An exposed β-strand edge, lined with oily side chains and flanked by a helix and loops, poses a twofold chemical problem: a partner must satisfy backbone hydrogen bonds while fitting an uneven nonpolar surface. Here that site belongs to an acyl-CoA thioesterase domain-containing protein from Rhodococcus, and the binder is a nanobody. All structures and binding effects are computed, and none has been tested experimentally.

Target: MATPPEFDVWIRLLTDLDFTAQERAAVLLDALPPGLFATLTMPVAIPTIEFTAHFTPEHLTADPRTLSPWYRLRHGTAWATDTLCVDESELFDSTGRLAARARQLRRILS

Starting nanobody: DVQLQASGGGSVQAGGSLRLSCVASQNQFPFKSMGWYRQVPGSQRERVALIGKVLIALAGSVEGRFTISRDNAKNSIYLQMNNLKPEDSAVYYCRAKADDFYWGQGTQVTVSS

Numbering runs sequentially along each chain, without an antibody scheme. Substituted residues always belong to the binder, and the residues they contact belong to the target.

## Step 1

In CDR2, Val54 forms a backbone hydrogen bond with target Leu14, and Leu55 rests against Ile11 and Ala31. What happens to binding with Val54Leu + Leu55Tyr?

Prediction: It likely rises sharply, and this becomes the current lead. Leu54 keeps the bond, Tyr55 additionally reaches target Leu32, and binder Ile56 now leans on target Arg12. The ring may fill the space between strand and helix better, though the two substitutions share the credit.

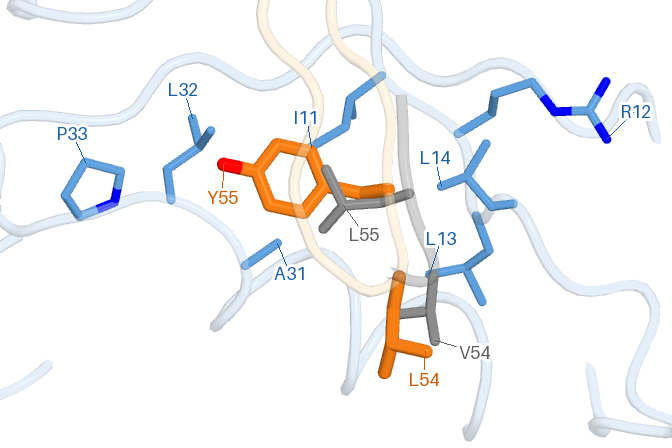
Val54Leu and Leu55Tyr near target Ile11, Leu14, Ala31 and Leu32, with old side chains gray, new ones orange and target residues blue. These views use one predicted model apiece and draw its polar contacts as dashes; the text follows the consensus of the predictions, so the two can differ.

## Step 2

Leu58 in CDR2 pairs its backbone with target Trp10 and touches Trp70. In CDR3, Arg95 has no steady partner and Asp100 grazes Pro43. Would Leu58Phe + Arg95Lys + Asp100Gly bind more weakly than the current lead, or more strongly?

Prediction: More strongly, most likely, so all three carry forward. Phe58 keeps both contacts, Gly100 still grazes Pro43, and Lys95 brushes Thr3. Binder Tyr37, Arg47 and Leu50 gain contacts with target Thr3, Pro4 and Phe7, respectively. Aromatic packing against Trp70 may contribute.

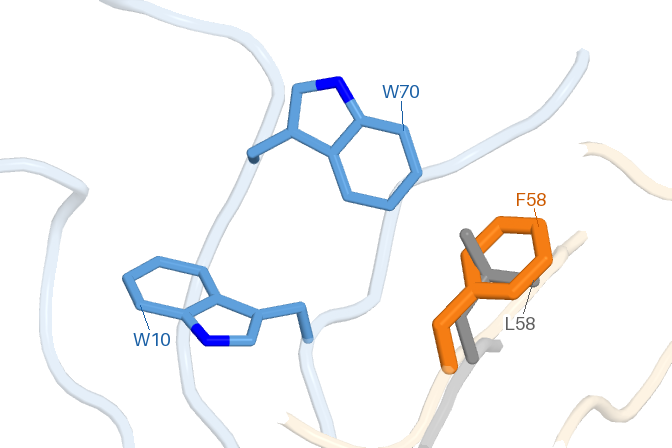
Leu58Phe beside target Trp10 and Trp70.

## Step 3

Ile56 in CDR2 hydrogen-bonds to the backbone of target Arg12 and lies against Arg12, Leu14 and Trp70. Phe58 meets Trp10 and Trp70, while Asp99 in CDR3 skims Met42 and Pro43. Does Ile56Val + Phe58Ile + Asp99Asn tend to improve or spoil binding?

Prediction: It seems to do neither, and the lead stands. Each replacement keeps its partners, suggesting some tolerance for other nonpolar shapes at 56 and 58. Binder contacts with target Thr3 and Pro4 lapse at no evident cost.

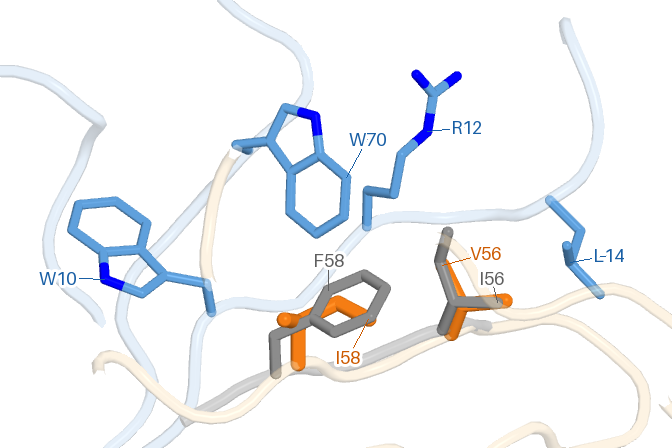
Ile56Val and Phe58Ile against target Trp10, Arg12, Leu14 and Trp70.

## Step 4

Ala57 in CDR2 faces target Val9 and Ile11, and Phe58 meets Trp10 and Trp70. Phe101 in CDR3 covers a patch formed by Phe37 and Leu40 through Pro43. Would Ala57Val + Phe58Tyr + Phe101Trp be preferred over the current lead?

Prediction: No, the lead binds far better. Val57 and Tyr58 retain their partners, but the binder shifts and Trp101 has no stable contact. Added bulk somewhere in the trio may disturb the fit.

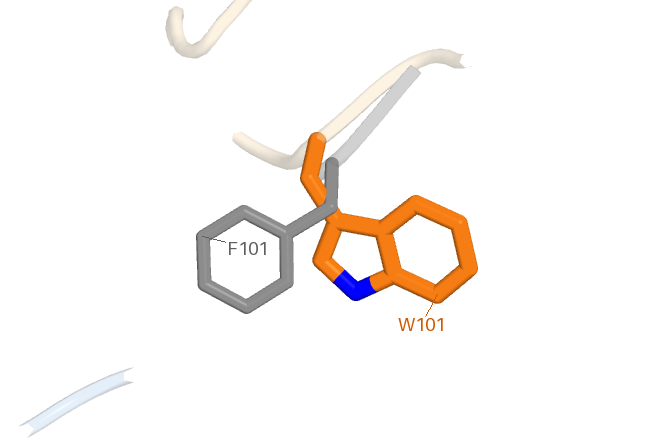
Phe101Trp, with the old binder laid onto the new pose and no target residue near enough to draw.

## Step 5

Phe101, on that same patch, now changes alone. Does Phe101Trp improve binding?

Prediction: No, it is roughly neutral and is not kept. Trp101 covers the same residues, so the patch apparently accepts either ring. The previous loss probably involves Val57, Tyr58 or the combination.

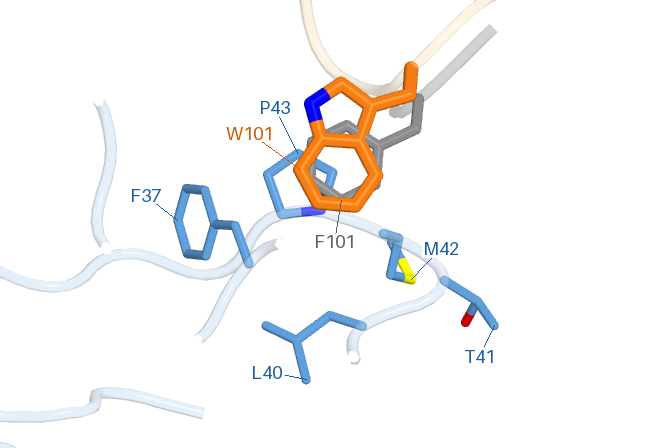
Phe101Trp against target Phe37 and Leu40 through Pro43.

## Step 6

Leu50 in CDR2 touches target Phe7, Tyr55 spans Ile11, Ala31 and Leu32, and Asp99 skims Met42 and Pro43. What happens to binding with Leu50Phe + Tyr55Leu + Asp99Leu?

Prediction: It likely falls steeply. Phe50 and Leu99 find no steady partners, and Leu55 gives up Leu32. Nonpolar side chains presumably help only where their shapes let them reach the target.

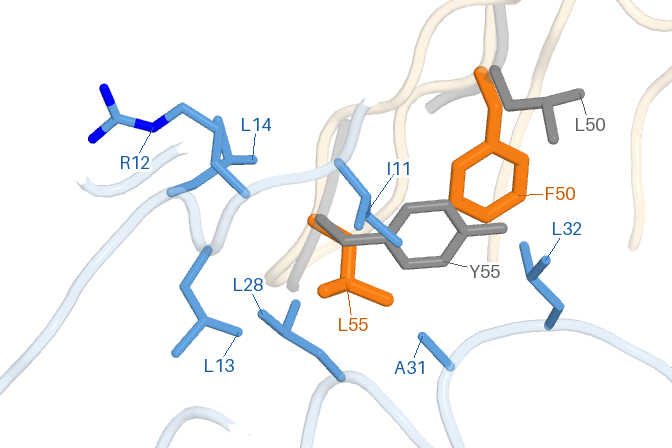
Tyr55Leu and Leu50Phe, shown with target Ile11, Ala31, Leu32 and their neighbors.

## Step 7

Lys95 only brushes target Thr3. Would Lys95Gly bind more weakly than the current lead, or more strongly?

Prediction: Much more weakly, most likely. Gly95 has no steady contact, the binder shifts, and its Arg47 loses hydrogen bonds to target Pro4 and Glu6. Lysine's faint contact hardly explains this. Glycine may instead loosen the base of CDR3, which a long side chain could brace.

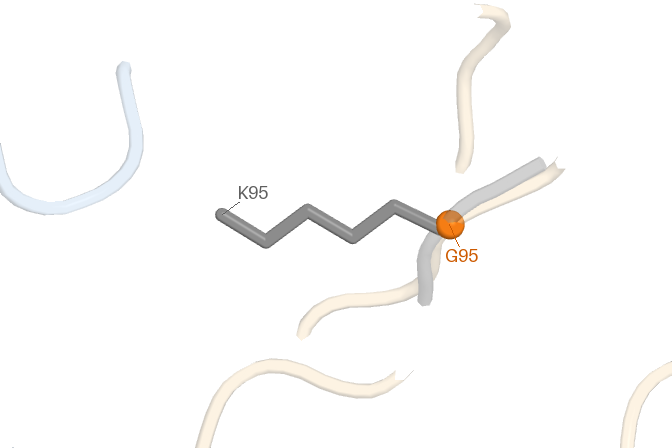
Lys95Gly, with the old binder laid onto the new pose and no target residue near enough to draw.

## Step 8

Leu54 holds target Leu14 through its backbone. Does Leu54Phe tend to improve or spoil binding?

Prediction: Apparently neither, so leucine stays. Phe54 makes the same hydrogen bond, which plausibly depends little on the side chain.

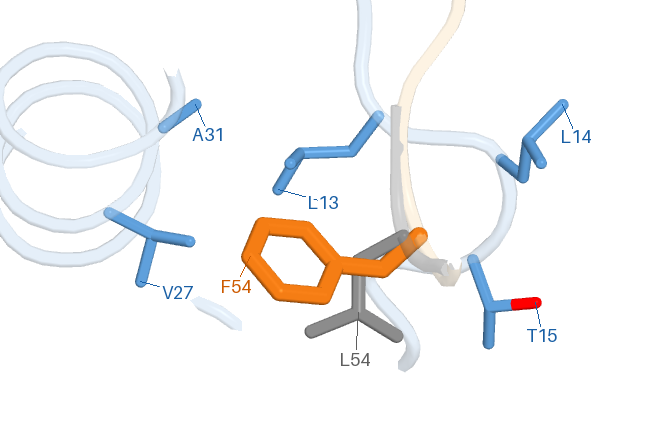
Leu54Phe near target Leu13, Leu14, Thr15 and Val27.

## Step 9

Ala98 in CDR3 has only a glancing contact with target Pro43. Would Ala98Glu be preferred over the current lead?

Prediction: No, neither binds better. Glu98 stays just as peripheral, and its charge probably remains in water.

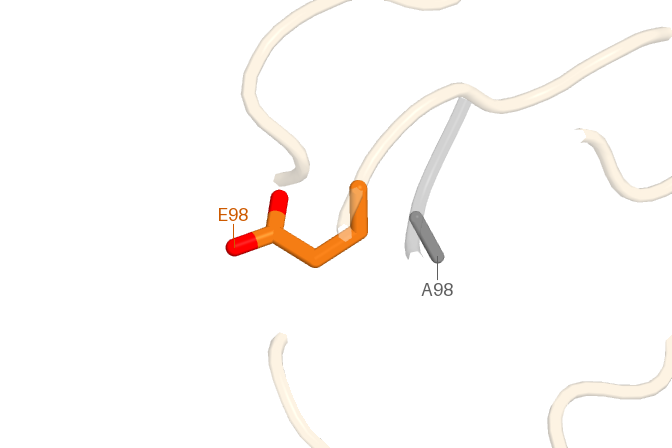
Ala98Glu, with no target residue near enough to draw.

## Step 10

Lys97 in CDR3 lies against target Phe37 and Pro43. Does Lys97Leu improve binding?

Prediction: Yes, and the variant becomes the current lead. Leu97 keeps both partners and adds Pro33. These nonpolar rings offer lysine's charge no counterpart, so leucine likely suits them better.

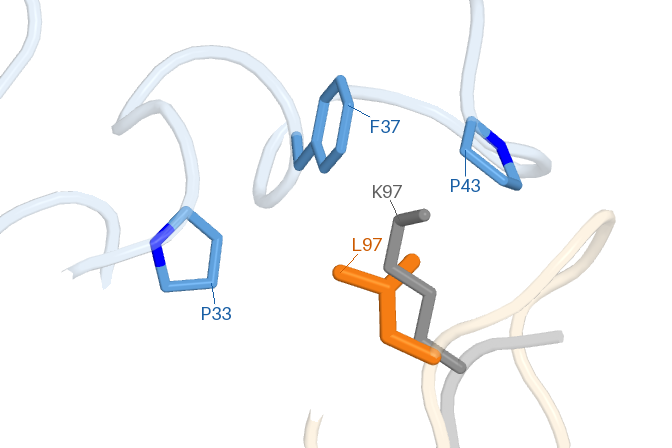
Lys97Leu among target Pro33, Phe37 and Pro43.

## Step 11

Leu54 and Ile56 pair with the backbone of target Leu14 and Arg12, while Tyr55 between them spans Ile11, Ala31 and Leu32. What happens to binding with Leu54Ile + Tyr55Gly + Ile56Val?

Prediction: It likely drops a long way. The backbone bonds survive, but Gly55 merely skims Arg12 through Leu14. The missing ring is the main suspect, since Val56 is tolerated in step 3, although Ile54 is untested alone.

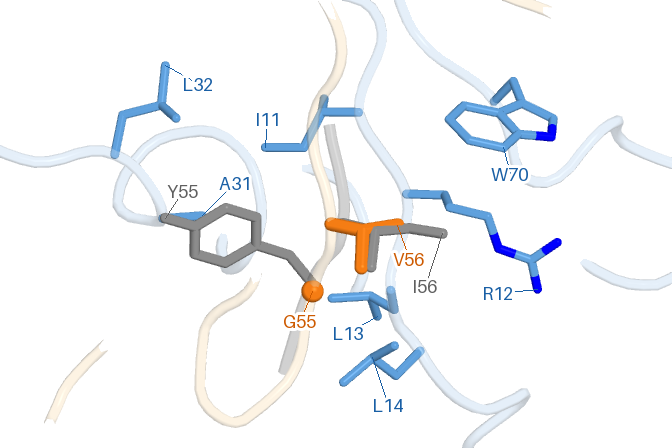
Ile56Val and Tyr55Gly near target Ile11 through Leu14, Ala31, Leu32 and Trp70.

## Step 12

Ala57 faces target Val9 and Ile11, Phe58 meets Trp10 and Trp70, and Phe101 covers the patch around Phe37. Would Ala57Leu + Phe58Ile + Phe101Asn bind more weakly than the current lead, or more strongly?

Prediction: Far more weakly, most likely. Leu57 and Ile58 keep their partners, while Asn101 trades broad packing for a hydrogen bond to the Leu40 backbone. That is probably a poor exchange, and crowding at 57 could add to it.

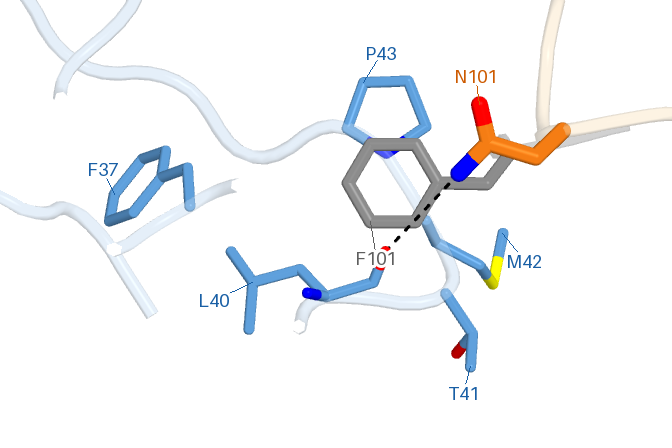
Phe101Asn beside target Phe37 and Leu40 through Pro43.

## Step 13

Lys53 in CDR2 grazes target Leu14, Tyr55 spans Ile11, Ala31 and Leu32, and Leu97 meets Pro33, Phe37 and Pro43. Does Lys53Asn + Tyr55Ile + Leu97Val tend to improve or spoil binding?

Prediction: It tends to spoil it. Asn53 remains marginal, Ile55 exchanges Leu32 for Arg12 and Leu13, and Val97 loses steady contact. Both nonpolar replacements may be too short.

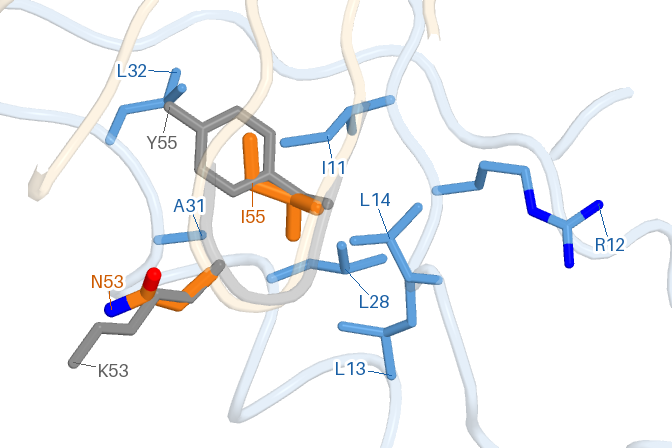
Tyr55Ile and Lys53Asn near target Ile11 through Leu14, Ala31 and Leu32.

## Step 14

Ser33 in CDR1 brushes target Pro33, Ile56 lies against Arg12, Leu14 and Trp70, and Phe101 covers its patch. Would Ser33Arg + Ile56Leu + Phe101Ile be preferred over the current lead?

Prediction: No, the lead binds much better. Arg33 settles on target Pro33, while binder Leu97 loses that residue and Phe37. Leu56 keeps its backbone bond but packs only against Leu14, and Ile101 reaches just Leu40 and Thr41. Thinner packing across these sites is a plausible cause.

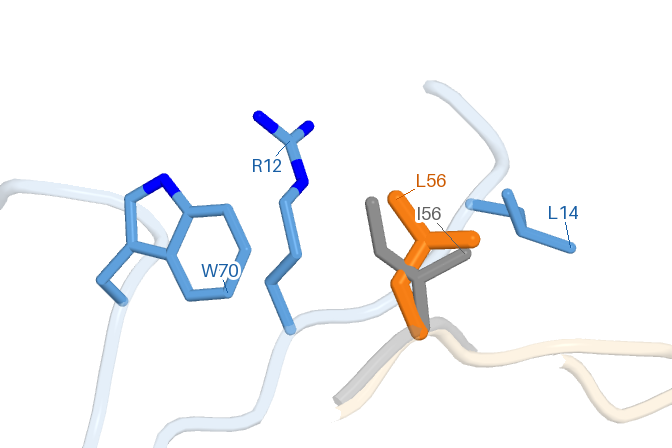
Ile56Leu beside target Arg12, Leu14 and Trp70.

## Step 15

Leu54 pairs with target Leu14, and Asp99 skims Met42 and Pro43. Does Leu54Phe + Asp99Ser improve binding?

Prediction: No, it is about even, and the lead stands. Phe54 preserves the backbone bond and Ser99 grazes Pro43, suggesting that neither original side chain is essential.

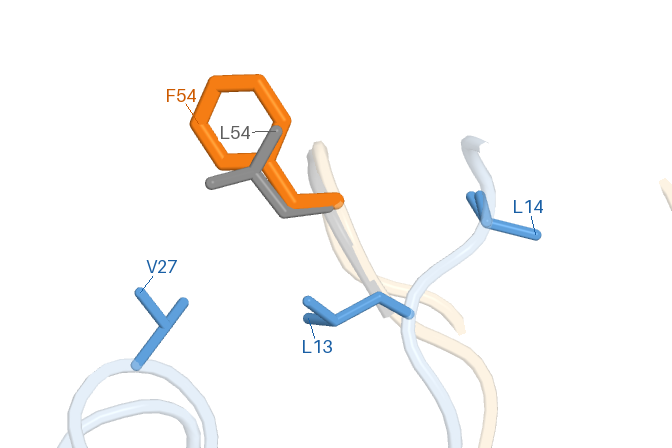
Leu54Phe near target Leu13, Leu14 and Val27.

## Step 16

Tyr55 spans target Ile11, Ala31 and Leu32, while Ile56 and Phe58 pair with the strand and flank Trp70. What happens to binding with Tyr55Arg + Ile56Leu + Phe58His?

Prediction: It likely falls sharply. Leu56 and His58 keep their partners. Arg55 leaves Ile11 and Leu32, hydrogen-bonds to the backbone of Val27 and Asp30, and lies along Val27, Leu28 and Ala31. The new bonds may not repay placing a charge among oily groups, though the other substitutions could also cost.

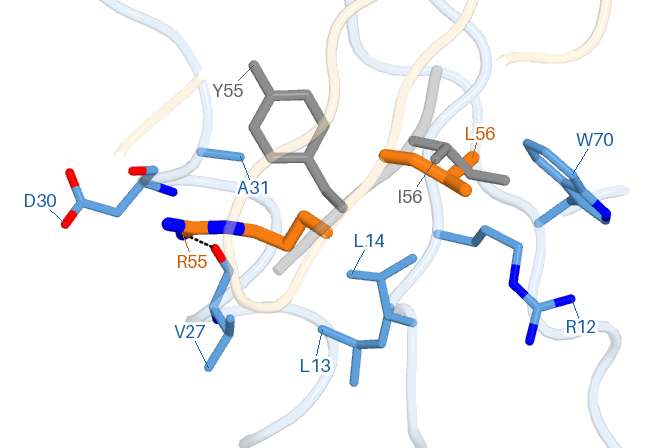
Tyr55Arg and Ile56Leu near target Arg12, Leu14, Val27, Asp30, Ala31 and Trp70.

## What the target asks of a binder

The best design comes from step 10 and is predicted to bind far better than the start. It carries Val54Leu + Leu55Tyr + Leu58Phe + Arg95Lys + Lys97Leu + Asp100Gly.

Final nanobody: DVQLQASGGGSVQAGGSLRLSCVASQNQFPFKSMGWYRQVPGSQRERVALIGKLYIAFAGSVEGRFTISRDNAKNSIYLQMNNLKPEDSAVYYCKALADGFYWGQGTQVTVSS

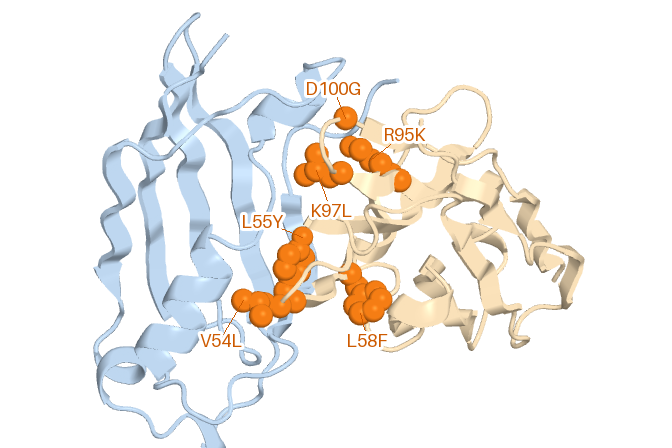
The final complex, with the target pale blue, the binder pale orange and side chains that differ from the start as orange spheres.

The predictions favor a CDR2 whose positions 54, 56 and 58 pair with the backbone of target Leu14, Arg12 and Trp10. They favor tyrosine at 55 to reach Ile11, Ala31 and Leu32, and nonpolar groups beside Trp70: isoleucine or valine at 56, phenylalanine or isoleucine at 58. Alanine is the safer choice at 57, although larger residues appear only in combinations.

In CDR3, the models prefer leucine at 97 and phenylalanine or tryptophan at 101 for the surface around target Phe37 and Pro43. Binder Arg47 and Leu50 hold the target's N-terminal stretch around Phe7, while the side chains at 54, 98 and 99 allow some latitude.

The predictions argue against glycine at 95 and, less directly, against shrinking 55, 97 or 101, or trading their nonpolar packing for new hydrogen bonds.